User: What chemical problem does a binder face at this site on the CsoR family transcriptional regulator from Eubacteriales?

Target: MNQEEGCTCRHKHREVTEERGLMNRLNRIEGQIRGIKSMVEDERYCVDIITQVAAVQAALNSFNKVLLERHIKSCVVDDIRRGDSDATVEELCRTLQKMMK

Starting binder: MDIEPLLDLIQLVTNEFVGYDKEITAILDKIRDVGAGEGEEADKELRKLIEEFLKLAEKKLKGQPPEIAKRAMKLFRRLFEMYMENR

Predicted starting complex, target first:
């Protein structure tokens, strides 16, 4: 039985190496946050802490970019080809608008 | 999230429907360069470049089924609208 199970834009099945890559990014970010917590506990200079916060923000933005690129390549392009794209495009636009605020 | 990823998304959509096209990529690169600037002159140049992009993209999409071309052009216009509104 080789049915495609729940493979929609909301539940896109990813390859193991893709999922591992995303999780590796999140694990690094988690470690960076733990490092920031240690800096606060150690009463480190606030500018040094803020610099590390900026690095975490950049890492999160990079993660979001990867997710958006994959979403476009898989879901948005497919929906444009199949003719069921208006809802997907509007959802993408709403998401981008919220992220820019 | 910065506005610059919108131009990367526009490039990605271009590659999927048009393929690698040096003319379109050059226009997007100019848009990136002018978009780093501010003011009324930058806005004027951006609008000109966006119109050049849209005309060229529509021409290059003539090889696609008309309904796919129409939907792709709609997406390009929406993304550029967001780019101009949020830059």
């Amino acid at each position: 039985m080789n049915q495609e199970e729940g493979c929609t834009c909301r539940h896109k099945h990813r390859e193991v190496t893709e999922e591992r890559g995303l999780m590796n990014r999140l694990n690094r970010i988690e470690g960076q946050i733990r490092g920031i917590k240690s800096m606060v506990e150690d009463e480190r200079y606030c500018v040094d802490i803020i610099t590390q916060v900026a690095a975490v923000q950049a890492a999160l933005n990079s993660f979001n970019k990867v997710l958006l690129e994959r979403h476009i390549k898989s879901c948005v392009v497919d929906d444009i080809r199949r003719g069921d794209s208006d809802a997907t495009v509007e959802e993408l636009c709403r998401t981008l608008q919220k992220m820019m605020k | 999230m910065d506005i610059e990823p919108l131009l990367d998304l526009i490039q990605l959509v271009t590659n999927e429907f048009v393929g690698y096209d040096k003319e379109i990529t050059a226009i997007l690169d100019k848009i990136r360069d002018v978009g780093a600037g501010e003011g009324e002159e930058a806005d004027k140049e951006l609008r000109k470049l966006i119109e050049e992009f849209l005309k060229l993209a529509e021409k290059k999409l003539k090889g696609q089924p008309p309904e796919i071309a129409k939907r792709a052009m709609k997406l390009f216009r929406r993304l550029f609208e967001m780019y101009m509104e949020n830059r």

Model: It must cover a hydrophobic stretch of helical surface, including target I72, I80, V89, L96 and M100, while accommodating charged neighbours such as K65, R81, D86 and E90. This 87-residue minibinder does so mainly with helices 1 and 4. All structures and outcomes here are computed, not measured. Each mutant is compared with the template, the best design so far.

User: How do L to R at position 9 and R to H at position 78 affect recognition of the target?

Model: Predicted recognition suffers. Binder L9 lies against target L68, I72 and L96, while binder R78 forms a salt bridge with target E90. Burying a charge or losing that bridge could hurt, but the mutant cannot be placed reliably, so its contacts are unknown.

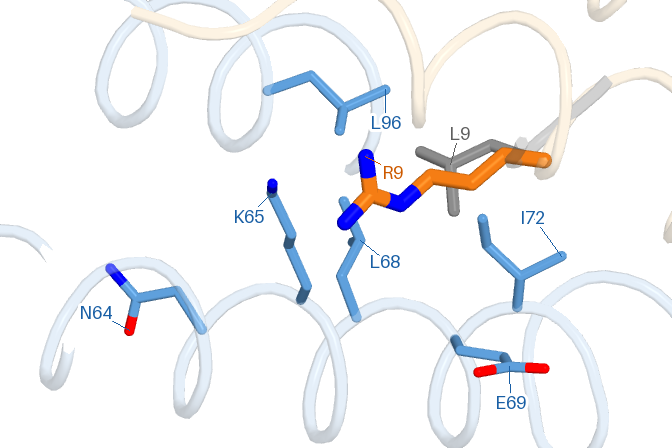
L to R at position 9, with the old side chain gray, the new one orange and target residues, including L68, I72 and L96, blue. In every panel, a dashed line is a polar contact in that particular model; the text counts only contacts that most of the models share.

User: How would binding shift with P to D at position 65 and R to S at position 71?

Model: It is predicted to stay about level, so the template stands. Binder position 65 makes no lasting contact either way. Binder R71 touches target I80 and G83 and hydrogen-bonds to the I80 backbone; serine keeps only the I80 packing. A new salt bridge from binder E16 to target R81 may compensate.

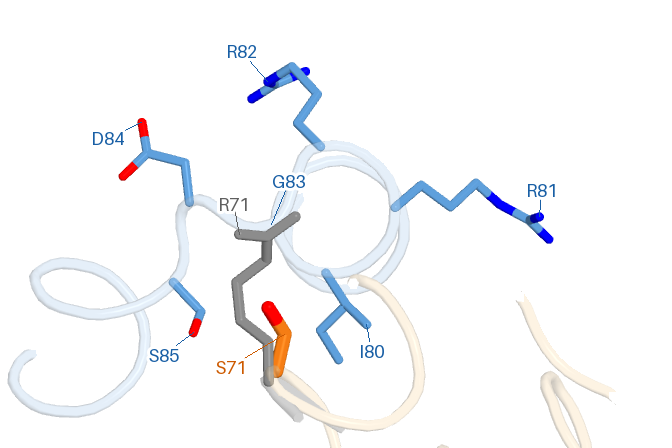
R to S at position 71, near target I80 and G83.

User: Tell me what E to D at position 16 and R to I at position 71 do to affinity.

Model: They lower predicted affinity. Aspartate shortens a side chain that reaches target V77, and isoleucine cannot reproduce arginine's hydrogen bond. Either might matter, but there is no dependable model of this complex.

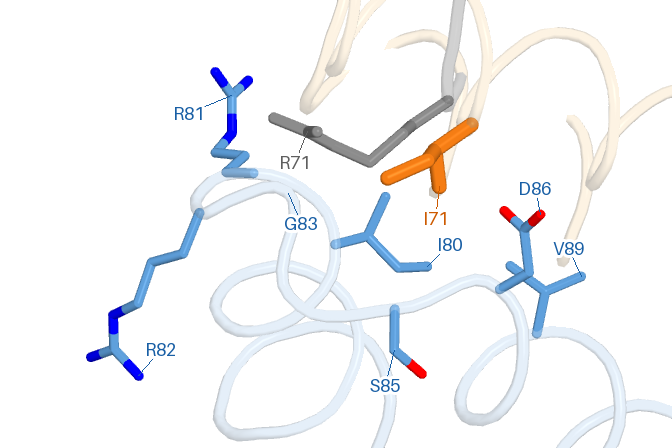
R to I at position 71, near target I80, R81 and G83.

User: In what direction, if any, would A to V at position 72 and L to M at position 79 move binding?

Model: Sharply upward in the prediction, making this the template. Binder A72 only grazes target I80, whereas valine rests against it. Binder L79 scarcely reaches target L96, whereas methionine meets V89, L92 and C93. Both plausibly fill hydrophobic space, though their contributions cannot be separated. Binder D2 also gains a backbone hydrogen bond with target M100.

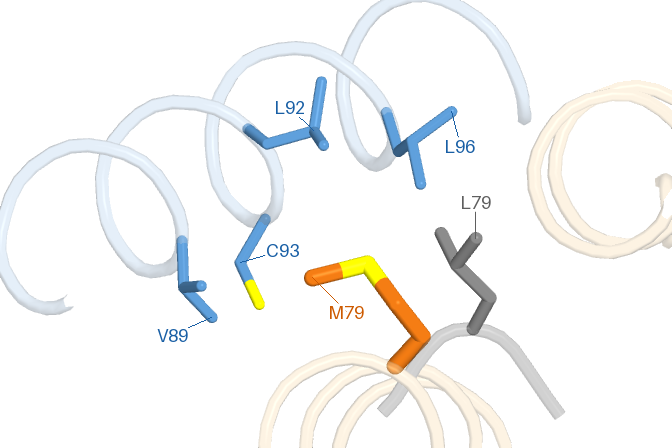
L to M at position 79, near target V89, L92 and C93.

User: Give me a call on L to M at position 9 with R to T at position 71: keep, cut, or indifferent?

Model: Cut; modelled binding worsens. Binder M9 trades target L92 for L68. Binder T71 still touches target I80 but loses the hydrogen bond and the G83 contact. The serine mutant tolerates those same losses, so they are an incomplete explanation.

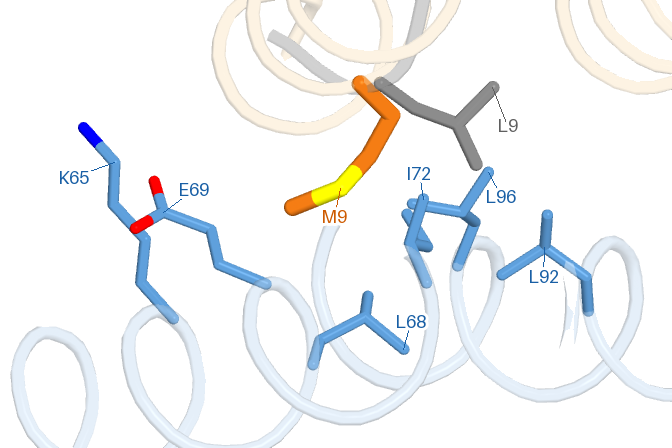
L to M at position 9, near target L68, I72 and L96.

User: What happens to recognition with L to T at position 12 and I to V at position 68?

Model: Predicted recognition improves, and both substitutions enter the template. Binder T12 keeps target I72 but releases E69, and binder V68 loosens contact with target R81. Elsewhere, binder D8 and E16 gain packing against target K65 and K73, respectively. Smaller side chains may let the helices settle differently.

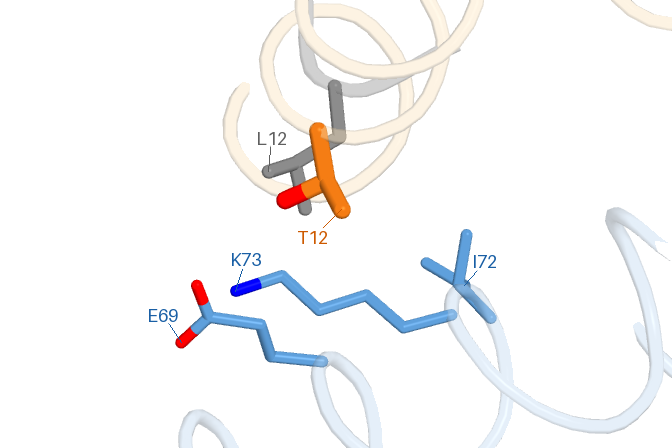
L to T at position 12, near target E69, I72 and K73.

User: How would binding shift with L to I at position 6 and V to Q at position 68?

Model: It is expected to weaken greatly. Binder position 6 still touches target M100, and binder Q68 reaches target R81. However, binder D2 loses its hold on target M100, and binder P5 leaves target M99, suggesting a disturbed N-terminal grip.

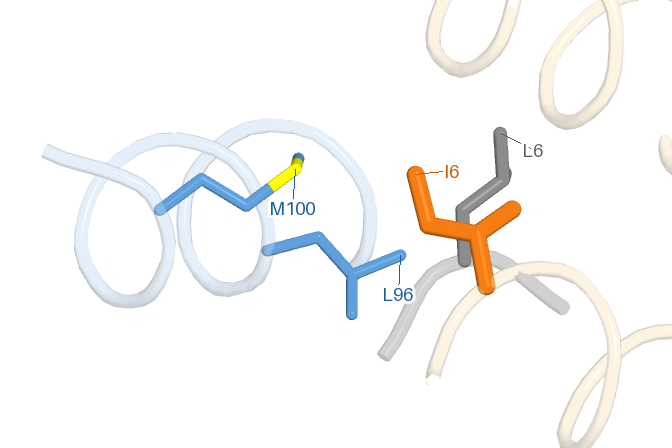
L to I at position 6, near target L96 and M100.

User: Tell me what D to Y at position 2 and L to N at position 9 do to affinity.

Model: They lower computed affinity. Binder Y2 loses the backbone hydrogen bond with target M100. Binder N9 keeps target I72 but gives up L92 and L96, and its polar amide probably suits this greasy patch poorly.

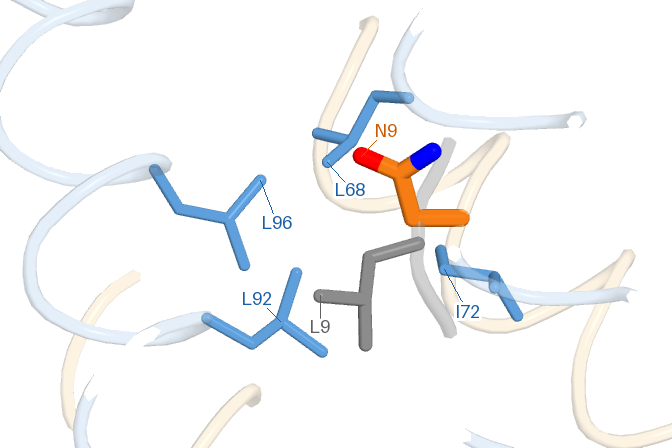
L to N at position 9, near target I72, L92 and L96.

User: Which way, if any, would R to F at position 71 and M to F at position 79 move binding?

Model: Steeply downward, by prediction. Binder F71 spreads over target V76, I80, S85, T88 and V89 without arginine's hydrogen bond, while binder F79 loses target V89. The rigid rings may displace helix 1, since binder T12 also leaves target I72.

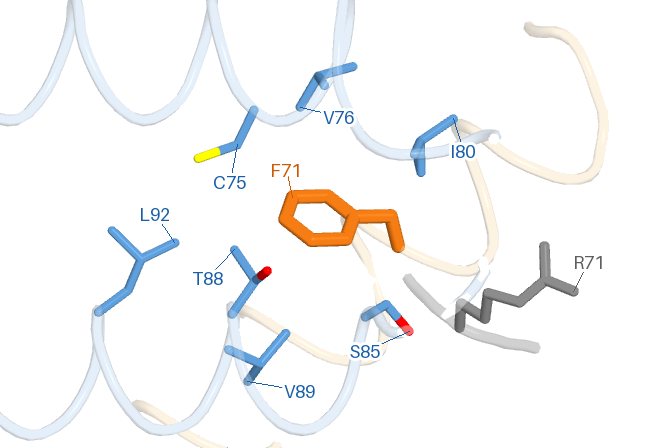
R to F at position 71, near target V76, I80 and V89.

User: Keep, cut, or indifferent on L to F at position 9 with L to K at position 75?

Model: Cut; predicted binding is far worse. Binder F9 adds target V76 to leucine's contacts. Binder position 75 moves from target V89 to V76 and I80, bringing a charge against hydrophobic side chains. Stripping water from lysine could be costly, as could crowding by the ring.

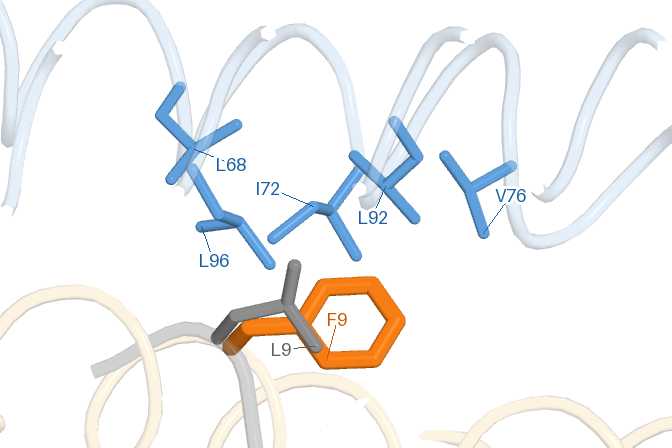
L to F at position 9, near target I72, V76 and L96.

User: How do P to E at position 5 and Q to Y at position 64 affect recognition?

Model: Modelled recognition suffers. Binder P5 rests on target M99 and M100, whereas glutamate meets K65, and binder D2 loses its backbone bond to target M100. Binder position 64 only brushes target R81 either way, so the rearranged N-terminus seems the likelier cause.

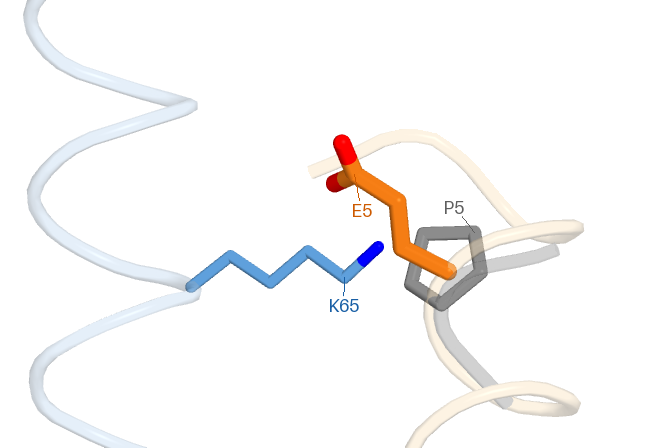
P to E at position 5, near target K65, with the old binder laid onto the new pose.

User: How would binding shift with R to H at position 71 and M to R at position 82?

Model: It is predicted to weaken greatly. Binder H71 exchanges the hydrogen bond to target I80 for bonds to G83 and S85. Binder R82 hydrogen-bonds to target Q97 but loses methionine's contact with target L96. The new polar bonds may not repay the lost hydrophobic cover.

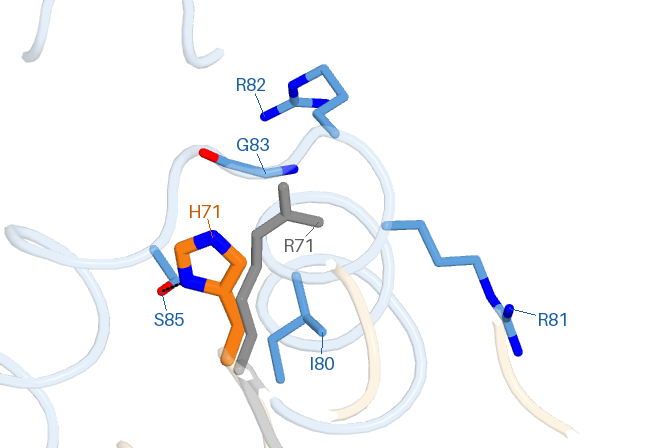
R to H at position 71, near target I80, G83 and S85.

User: Tell me what L to A at position 9 and V to I at position 68 do to affinity.

Model: They raise predicted affinity, and this becomes the template. Binder A9 keeps target L96 but drops I72 and L92, while the restored binder I68 regains target R81. Binder M79 also sheds contacts, so the contact changes do not readily explain the gain.

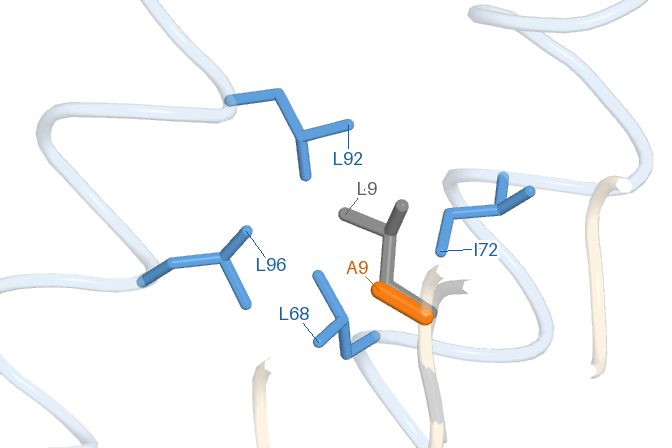
L to A at position 9, near target I72, L92 and L96.

User: In what direction, if any, would R to M at position 71 and M to E at position 79 move binding?

Model: Downward in the prediction. Binder M71 keeps target G83 but loses both the packing and the hydrogen bond with I80. Binder E79 bonds to the backbone of target C93, yet places a charge beside target L92 and L96, where burial is probably costly.

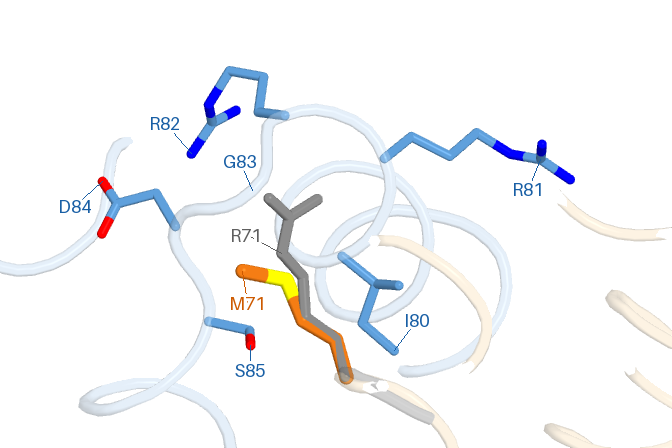
R to M at position 71, near target I80 and G83.

User: Keep, cut, or indifferent on I to L at position 68 with K to I at position 74?

Model: Indifferent; computed binding is about flat, and the template stands. Binder L68 touches target I80 as well as R81, while binder I74 loses lysine's salt bridge to target D86. Either that bridge matters little or the effects offset.

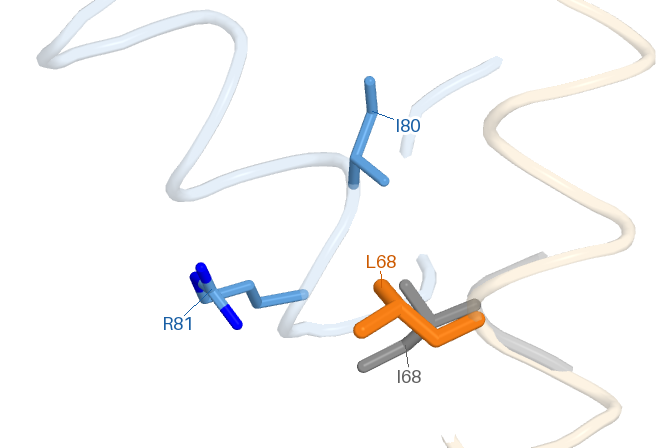
I to L at position 68, near target I80 and R81.

User: How do F to M at position 17 and R to Y at position 71 affect recognition?

Model: Predicted recognition suffers. Binder F17 covers target V77, I80 and R81, which methionine only skims. Binder Y71 meets target I80, D84 and V89 but lacks arginine's hydrogen bond. Either loss could contribute.

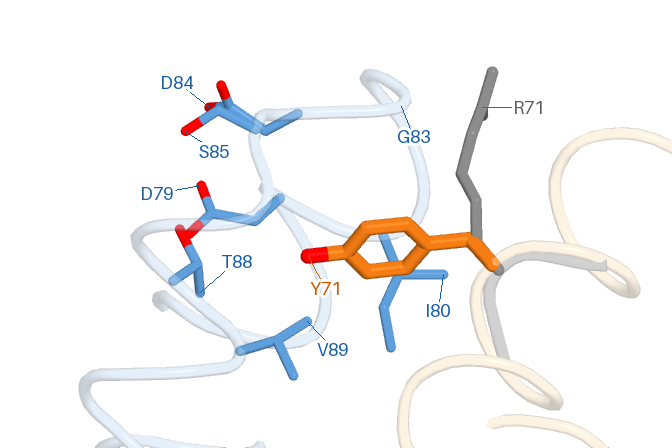
R to Y at position 71, near target I80, D84 and V89.

User: Which design ranks best overall, and what does this target want from a binder?

Model: The best carries L to A at position 9, L to T at position 12, A to V at position 72 and L to M at position 79. It is predicted to bind far better than the starting design, with a confidently modelled interface.

Final binder: MDIEPLLDAIQTVTNEFVGYDKEITAILDKIRDVGAGEGEEADKELRKLIEEFLKLAEKKLKGQPPEIAKRVMKLFRRMFEMYMENR

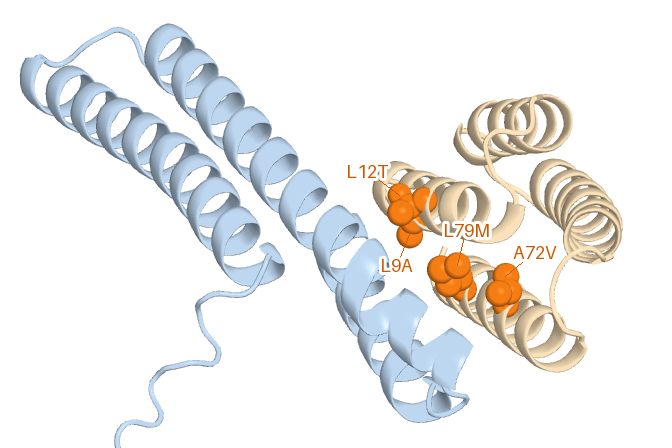
The whole final complex, with the target pale blue, the binder pale orange and side chains that differ from the start as orange spheres.

Because substitutions come in pairs, single-position preferences are inferences. The predictions favor hydrophobic side chains at binder F17, V72, L75, M79 and M82, covering the target from V77 and I80 to L96 and M100, with small residues at binder positions 9 and 12. They also favor keeping binder D2, P5 and L6 against target M99 and M100. At the edges, the best design retains salt bridges from binder D8 and R78 to target K65 and E90, and the hydrogen bond from binder R71 to target I80, although a mutant with serine there holds level. The predictions argue against charges at binder positions 9, 75, 79 and 82, and against aromatic rings at 9, 71 and 79, even when they add contacts.